# Substitutions in a minibinder against a bacterial dihydroneopterin aldolase/epimerase domain

The target was a bacterial dihydroneopterin aldolase/epimerase domain-containing protein.

Target sequence: MRILIEDLTFETILGILPHERTTPQRIRIDCAINYVYSDEQFINYADVASEIVRIMNDARFELIETALNVLASALKERFPLIDGLDLSIRKPDILPYCTVGVQQNFSF

Starting minibinder: SSLASILLVAAKYVDKDFAKILKPKLEEFFEENPDYDSIGNEYEYIKNRTKEAKENGEELTEEDAEEIIEYLKQ

Modelled complex:
Amino acid sequence: MRILIEDLTFETILGILPHERTTPQRIRIDCAINYVYSDEQFINYADVASEIVRIMNDARFELIETALNVLASALKERFPLIDGLDLSIRKPDILPYCTVGVQQNFSF
Amino acid sequence: SSLASILLVAAKYVDKDFAKILKPKLEEFFEENPDYDSIGNEYEYIKNRTKEAKENGEELTEEDAEEIIEYLKQ
């Protein structure tokens, strides 16, 4: 089974630039989850989205790459049925002429 | 603390028994250092240290947890 969480958008502290350390910026996260479905156990996608937002807000990450690695490990720990994750974090407002971001695929 | 639980994931992923040793020390560290409010390289430091010990067949102890706390104090 594959859960899609697309365009998860909120403001948070992310980045190494001086203004990024003090001013929340809008970010966009896309998350695709591969998991083993059963009638006894399931993954609540609303709980996954809430956990992503909580971690991003709490950790105030410097690098997107670190954020991706932490999210993957934390989501696998909390949702053991996950067997794969596609994660991306984008900063749509950091440059006036493009959106930049980092994407990673994780297998467990 | 929220940061403590986030950093503990680095150790839990590799060595659950060591994560139990590290947990109270991380919790104390963040309680004593409320201005410490972001994650930079600490996650990767803890993860790599725990992985290297496991790959070398070494047991991580309370002394190793104290060395991790000293790293965070830098």

All structures and binding outcomes described here came from computational prediction, and none was measured.

## 1. L3S and G40T

Together, L3S and G40T were predicted to be strongly deleterious. In the starting design, Leu3 of the binder's first helix rested on target Ala59, while Gly40, in a binder loop, grazed target Glu62 and Thr66. The candidate had no reliable pose. Lost hydrophobic contact or a crowded loop could have been responsible, but the effects could not be separated.

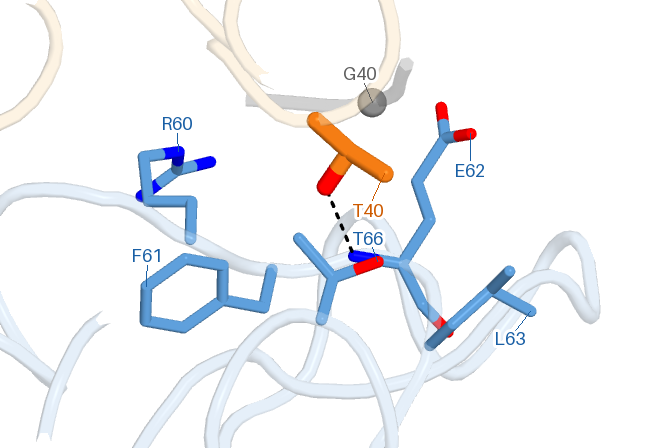
G40T near target Arg60, Phe61, Glu62, Leu63 and Thr66, with the old side chain gray, the new one orange and target residues blue. In every panel, a dashed line is a polar contact in that particular model; a bond that most other predictions lack is treated as absent in the text.

## 2. K12W

K12W came out far behind the starting design in the prediction. Binder Lys12, on the first helix, had lain against target Glu77 and formed a salt bridge with it. Tryptophan is bulky and uncharged, which may explain why the model could not place this candidate with confidence.

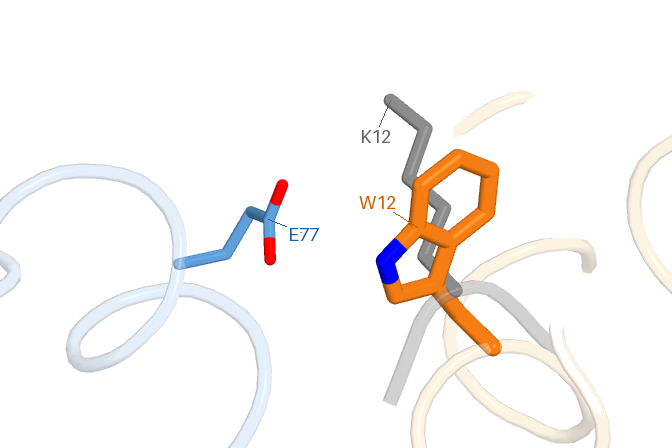
K12W beside target Glu77.

## 3. V9F and Y43E

The pairing of V9F with Y43E was predicted to destabilize the complex severely. Binder Val9 had covered target Ser73 and Ala74. Tyr43, on the binder's third helix, had contacted target Asn69 and Val70 and hydrogen-bonded to Ser73. No dependable pose emerged, and either the added bulk at position 9 or the charge at 43 might have been at fault.

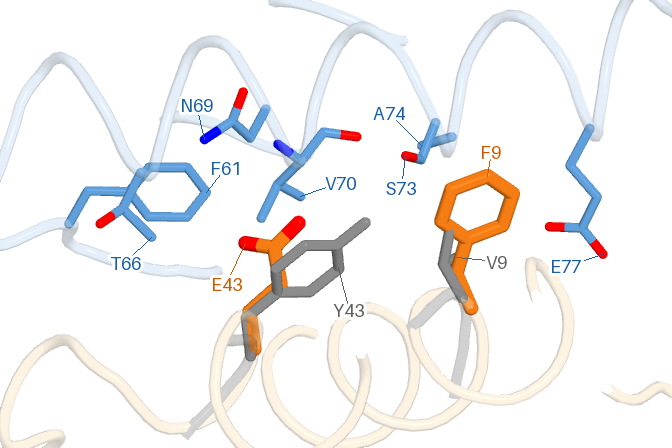
V9F and Y43E laid onto the earlier design's pose, with target residues including Asn69, Val70, Ser73 and Ala74.

## 4. I6L and V9I

With I6L and V9I, the candidate came out ahead in the prediction and became the running best. Binder Ile6 had touched target Ile55 and Ala59, whereas Leu6 kept only Ile55. Ile9 covered target Ser73 and Ala74 as valine had. Elsewhere, binder Ser38 gained a hydrogen bond to target Arg21, and binder Tyr43 lost contact with target Asn69. The reshaped hydrophobic side chains may have seated the first helix better, though neither could be credited alone.

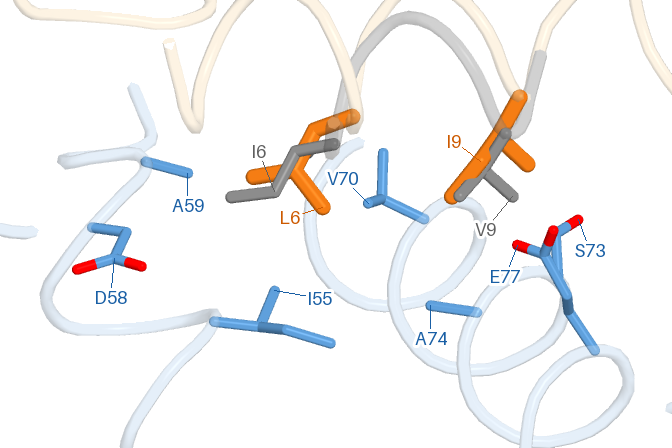
I6L and V9I with target residues including Ile55, Ala59, Ser73 and Ala74.

## 5. S38D

S38D was predicted to be highly deleterious. Ser38, in the binder loop, had hydrogen-bonded to target Arg21 and leaned on Arg60. Aspartate might seem a natural partner for these arginines, yet the candidate yielded no trustworthy pose. The site may have needed a small, neutral hydroxyl, perhaps because target Glu62 also lay nearby.

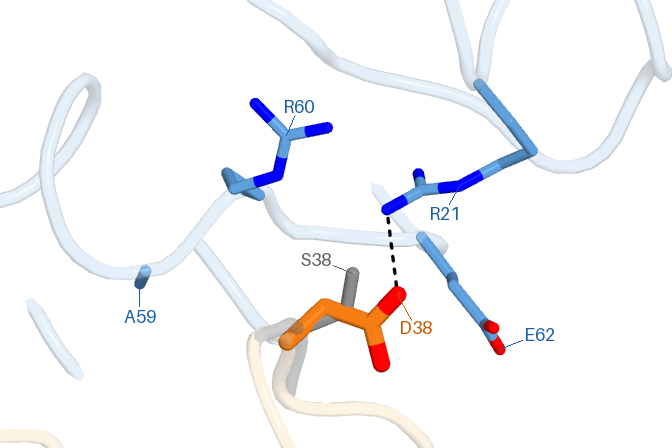
S38D among target Arg21, Ala59, Arg60 and Glu62.

## 6. L3R

L3R fell far behind the running best in the prediction. Binder Arg3 gave up leucine's contact with target Ala59 and hydrogen-bonded to the backbone of Asp58, bringing its positive charge close to target Arg60. Binder Tyr13 and Asp37 found new partners, but Ile39 lost its backbone bond to target Ala59, and Ser38 its bond to target Arg21. Charge repulsion and a disturbed loop probably outweighed the gains.

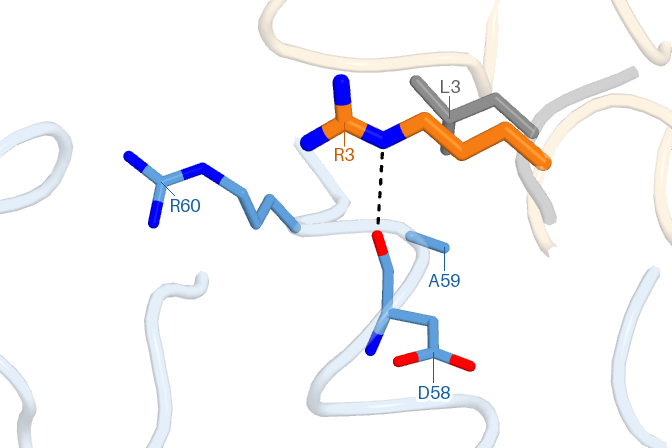
L3R near target Asp58, Ala59 and Arg60.

## 7. Y13Q

Y13Q was predicted to be beneficial and was carried forward into the running best. Tyr13, on the binder's first helix, had only brushed target Ser73 and Glu77. Gln13 lay against Ser73 and hydrogen-bonded to it, suggesting that a flexible amide suited this small polar partner better than a ring did. Binder Tyr43 also regained contact with target Asn69, and binder Glu44 moved its hydrogen bond from Asn69 to target Thr66.

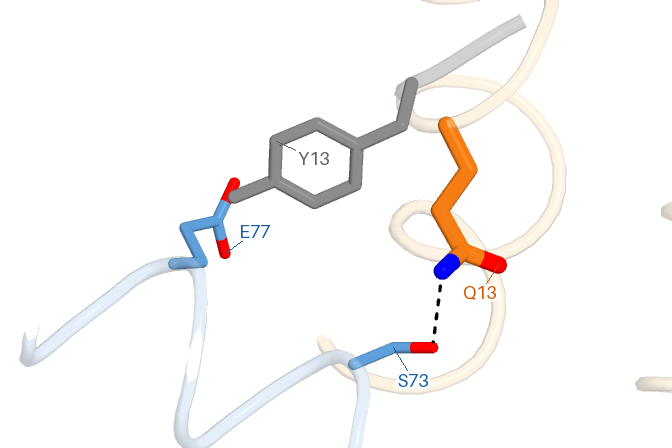
Y13Q beside target Ser73 and Glu77.

## 8. D37Y and G40H

Combining D37Y and G40H was predicted to destabilize the complex greatly. In the binder loop, Tyr37 still touched target Arg60 but could not reproduce aspartate's salt bridge. His40 contacted and hydrogen-bonded to target Glu62, which glycine had scarcely reached, while binder Ser38 lost its bond to target Arg21. The missing charge pair was a plausible cause, but so was replacing the flexible glycine.

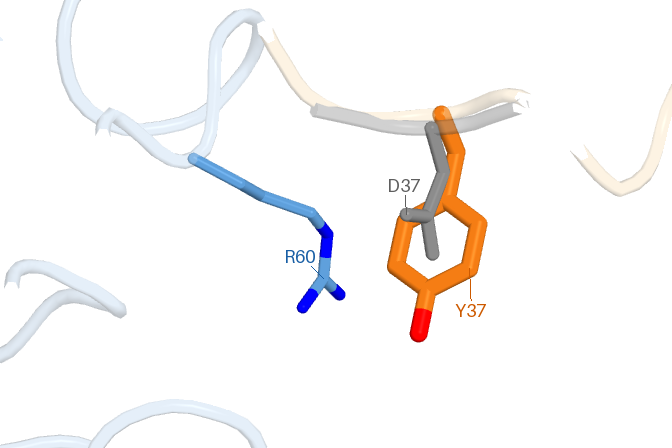
D37Y beside target Arg60.

## 9. Y43F and L72F

Y43F with L72F was predicted to be about neutral, leaving the running best unchanged. Binder Phe43 touched target Val70 and Ser73 but lacked the hydroxyl that had bonded to Ser73. Position 72, on the binder's fourth helix, made no lasting target contact as either residue. Hydrogen bonds shifted elsewhere, with binder Gln13 gaining one to the backbone of target Ser73 and binder Ile39 losing its backbone bond to target Glu62. The result could have reflected two harmless substitutions or two opposing ones.

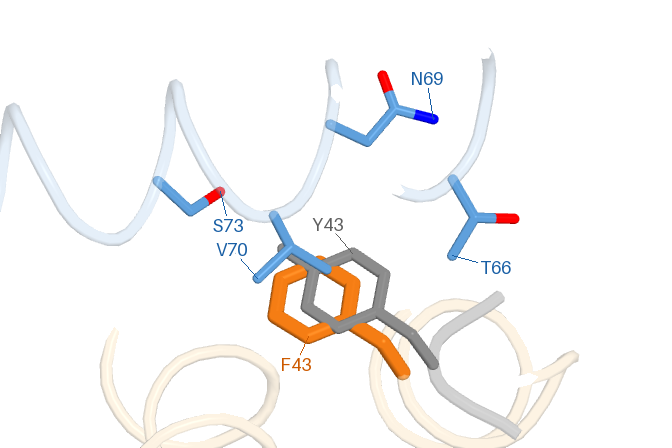
Y43F near target Thr66, Asn69, Val70 and Ser73.

## 10. Y43F

On its own, Y43F came out behind in the prediction. The ring again met target Val70 and Ser73 without hydrogen-bonding, and binder Ser38 lost its bond to target Arg21. The tyrosine hydroxyl therefore appeared useful, and L72F had probably offset its absence in the previous candidate.

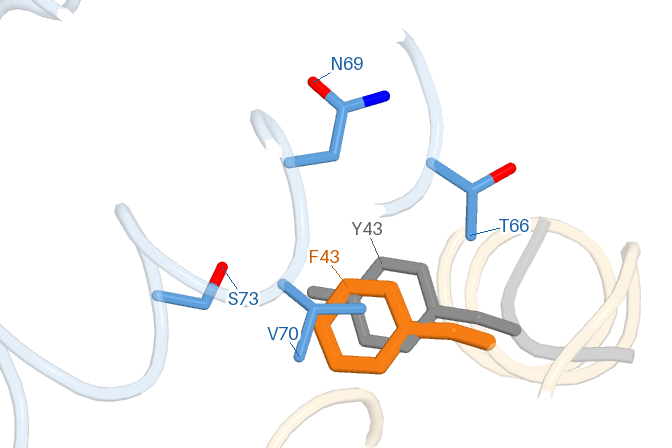
The single substitution Y43F with target Thr66, Asn69, Val70 and Ser73.

## 11. Y43D

Y43D was predicted to be severely deleterious, and no convincing pose was found. Aspartate removed both the ring that had covered target Val70 and the hydroxyl that had reached Ser73. Since phenylalanine had cost less, the ring seemed the more important part, although charge beside a hydrophobic residue may have added its own penalty.

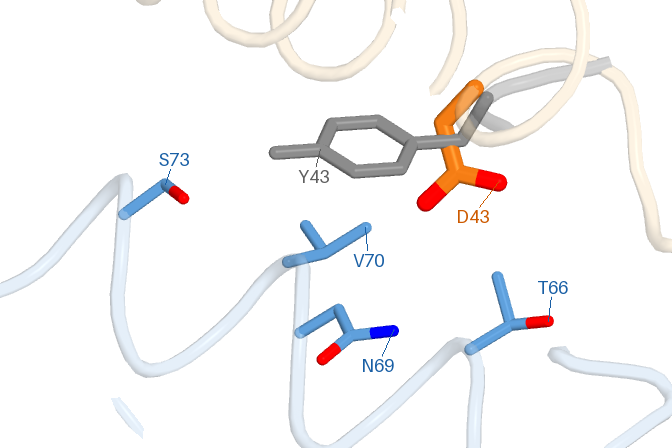
Y43D laid onto the earlier design's pose, near target Thr66, Asn69, Val70 and Ser73.

## 12. I9E

The prediction put I9E far behind the running best, with no credible placement on the target. Binder Ile9 had supplied a hydrocarbon surface against target Ser73 and Ala74. A carboxylate there would probably have shed water without compensation and risked repulsion from target Glu77.

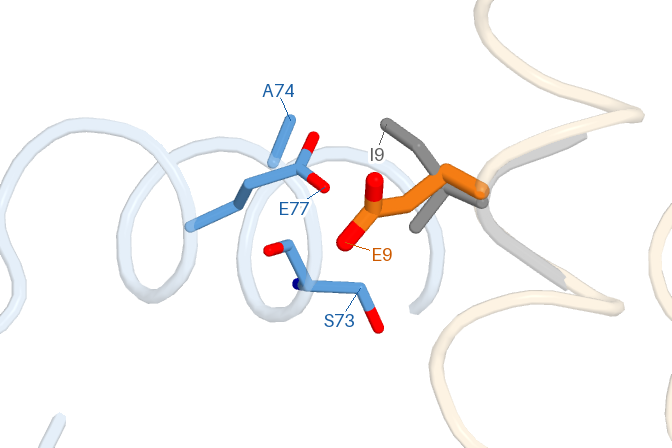
I9E laid onto the earlier design's pose, beside target Ser73, Ala74 and Glu77.

## 13. E44T

E44T left the predicted binding essentially unchanged and was not kept. Glu44, on the binder's third helix, had contacted and hydrogen-bonded to target Thr66, which the shorter Thr44 hardly reached. That bond apparently contributed little, as is common where water competes for polar groups.

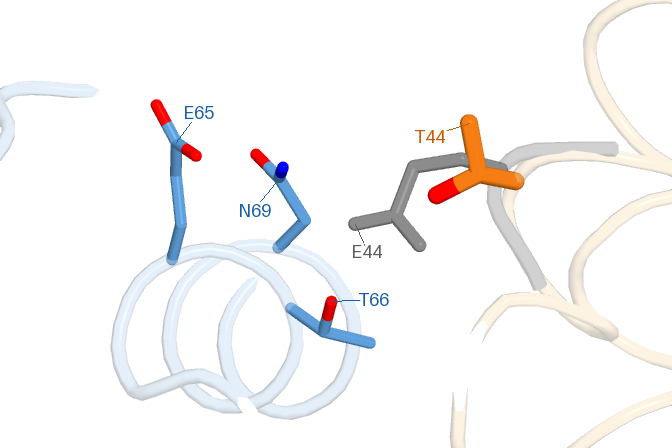
E44T near target Glu65, Thr66 and Asn69.

## 14. I39V

I39V was predicted to destabilize the complex sharply. Ile39, in the binder loop, had nestled against target Ala59 and Phe61 while its backbone hydrogen-bonded to the backbones of Ala59 and Glu62. Valine is only one carbon smaller, yet the model no longer settled on a pose. A close side-chain fit may have been needed to hold the backbone pairing in register.

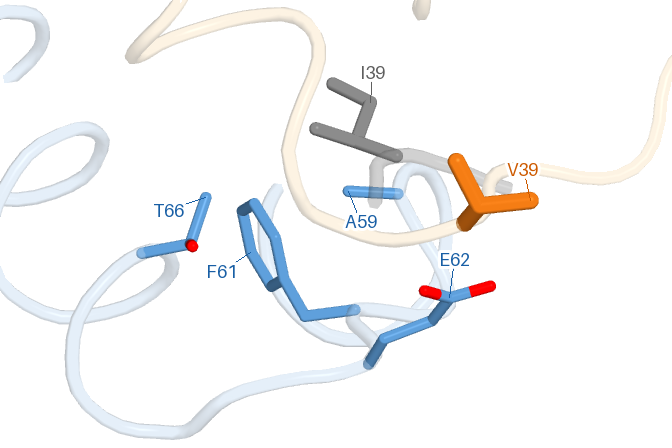
I39V laid onto the earlier design's pose, with target Ala59, Phe61, Glu62 and Thr66.

## 15. I39M

I39M also came out far behind in the prediction. Binder Met39 lost isoleucine's contacts with target Ala59, Phe61 and Glu62, and its backbone bonded to target Arg21 instead. Binder Ser38 took over contact with Ala59, indicating a shifted loop. Hydrophobicity alone thus seemed insufficient, and the site appeared to need both the length and the branching of isoleucine.

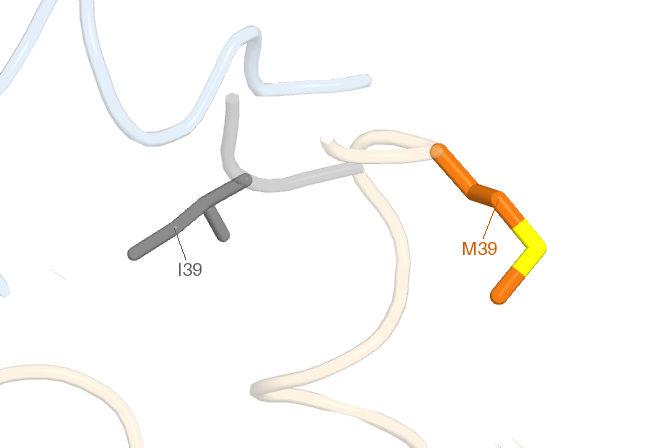
I39M with the old binder laid onto the new pose, and no target residue close enough to be drawn.

## 16. L72F

L72F alone was predicted to be beneficial and joined the running best. Neither leucine nor phenylalanine at this fourth-helix position touched the target steadily, and the only interface change was that binder Tyr43 lost contact with target Asn69. The contacts did not explain the gain, though better packing within the binder was possible.

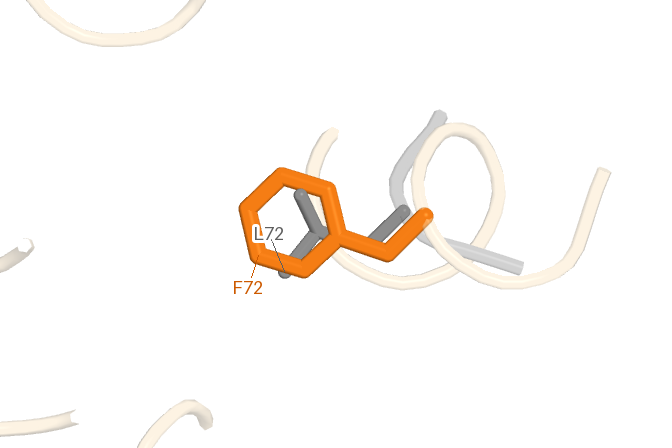
L72F, with no target residue close enough to be drawn.

## 17. E28K and S38N

E28K together with S38N was predicted to be strongly deleterious. Position 28, on the binder's second helix, had no persistent target contact before or after. Binder Asn38 exchanged serine's contacts with target Arg21 and Arg60 for hydrogen bonds to Glu62 and the Ala59 backbone. Neighboring Ile39 lost its contact with target Phe61 and its backbone bond to Glu62. Asparagine may have displaced the loop, but an effect of E28K could not be excluded.

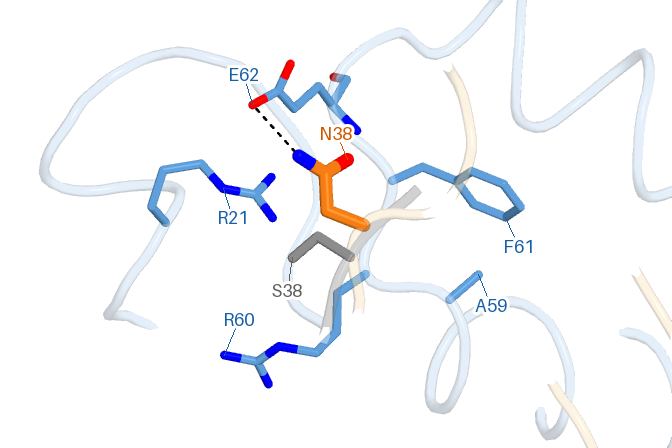
S38N among target Arg21, Ala59, Arg60, Phe61 and Glu62.

## The final design and the target's preferences

The best design overall was candidate 16, which carried I6L, V9I, Y13Q and L72F. It came out far ahead of the starting design in the prediction, with a confidently modelled interface.

Final sequence: SSLASLLLIAAKQVDKDFAKILKPKLEEFFEENPDYDSIGNEYEYIKNRTKEAKENGEELTEEDAEEIIEYFKQ

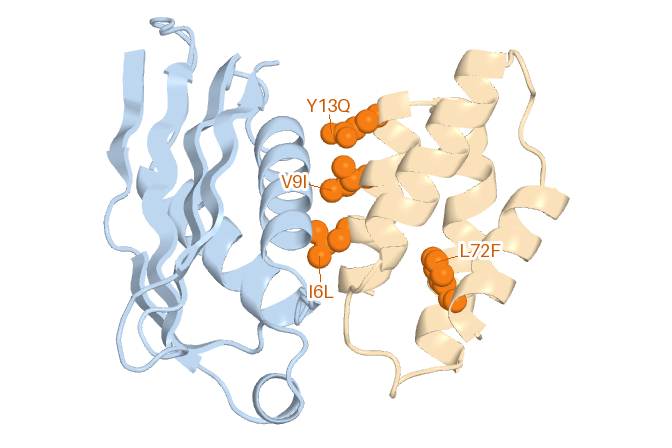
The final complex, with the target pale blue, the binder pale orange and side chains that differ from the start as orange spheres.

The predictions favored a closely fitted binder loop along target residues 59 to 62. Binder Ile39 anchored it against target Ala59 and Phe61 and paired with the target backbone. Beside it, the preferred residues were an acidic Asp37 for target Arg60, a small Ser38 for target Arg21, and Gly40, although positions 37 and 40 were only changed alongside other substitutions.

On the binder's first helix, the predictions favored aliphatic side chains: Leu3 against target Ala59, Leu6 against Ile55 and Val70, and Ile9 against Ser73 and Ala74. Polar residues flanked them, with binder Lys12 pairing with target Glu77 and binder Gln13 bonding to target Ser73. Binder Ser2 bonded to target Arg54 and Asp58 but was never varied. Binder position 43 did best with tyrosine, offering a ring to target Val70 and a hydroxyl to Ser73. Position 44 tolerated threonine, and phenylalanine was preferred at 72, away from the interface.

The predictions argued against charge at binder positions 3, 9, 38 and 43, against exchanging Lys12 for a bulky neutral ring, and against even conservative replacement of Ile39. New hydrogen bonds generally did not compensate when the loop lost its original contacts.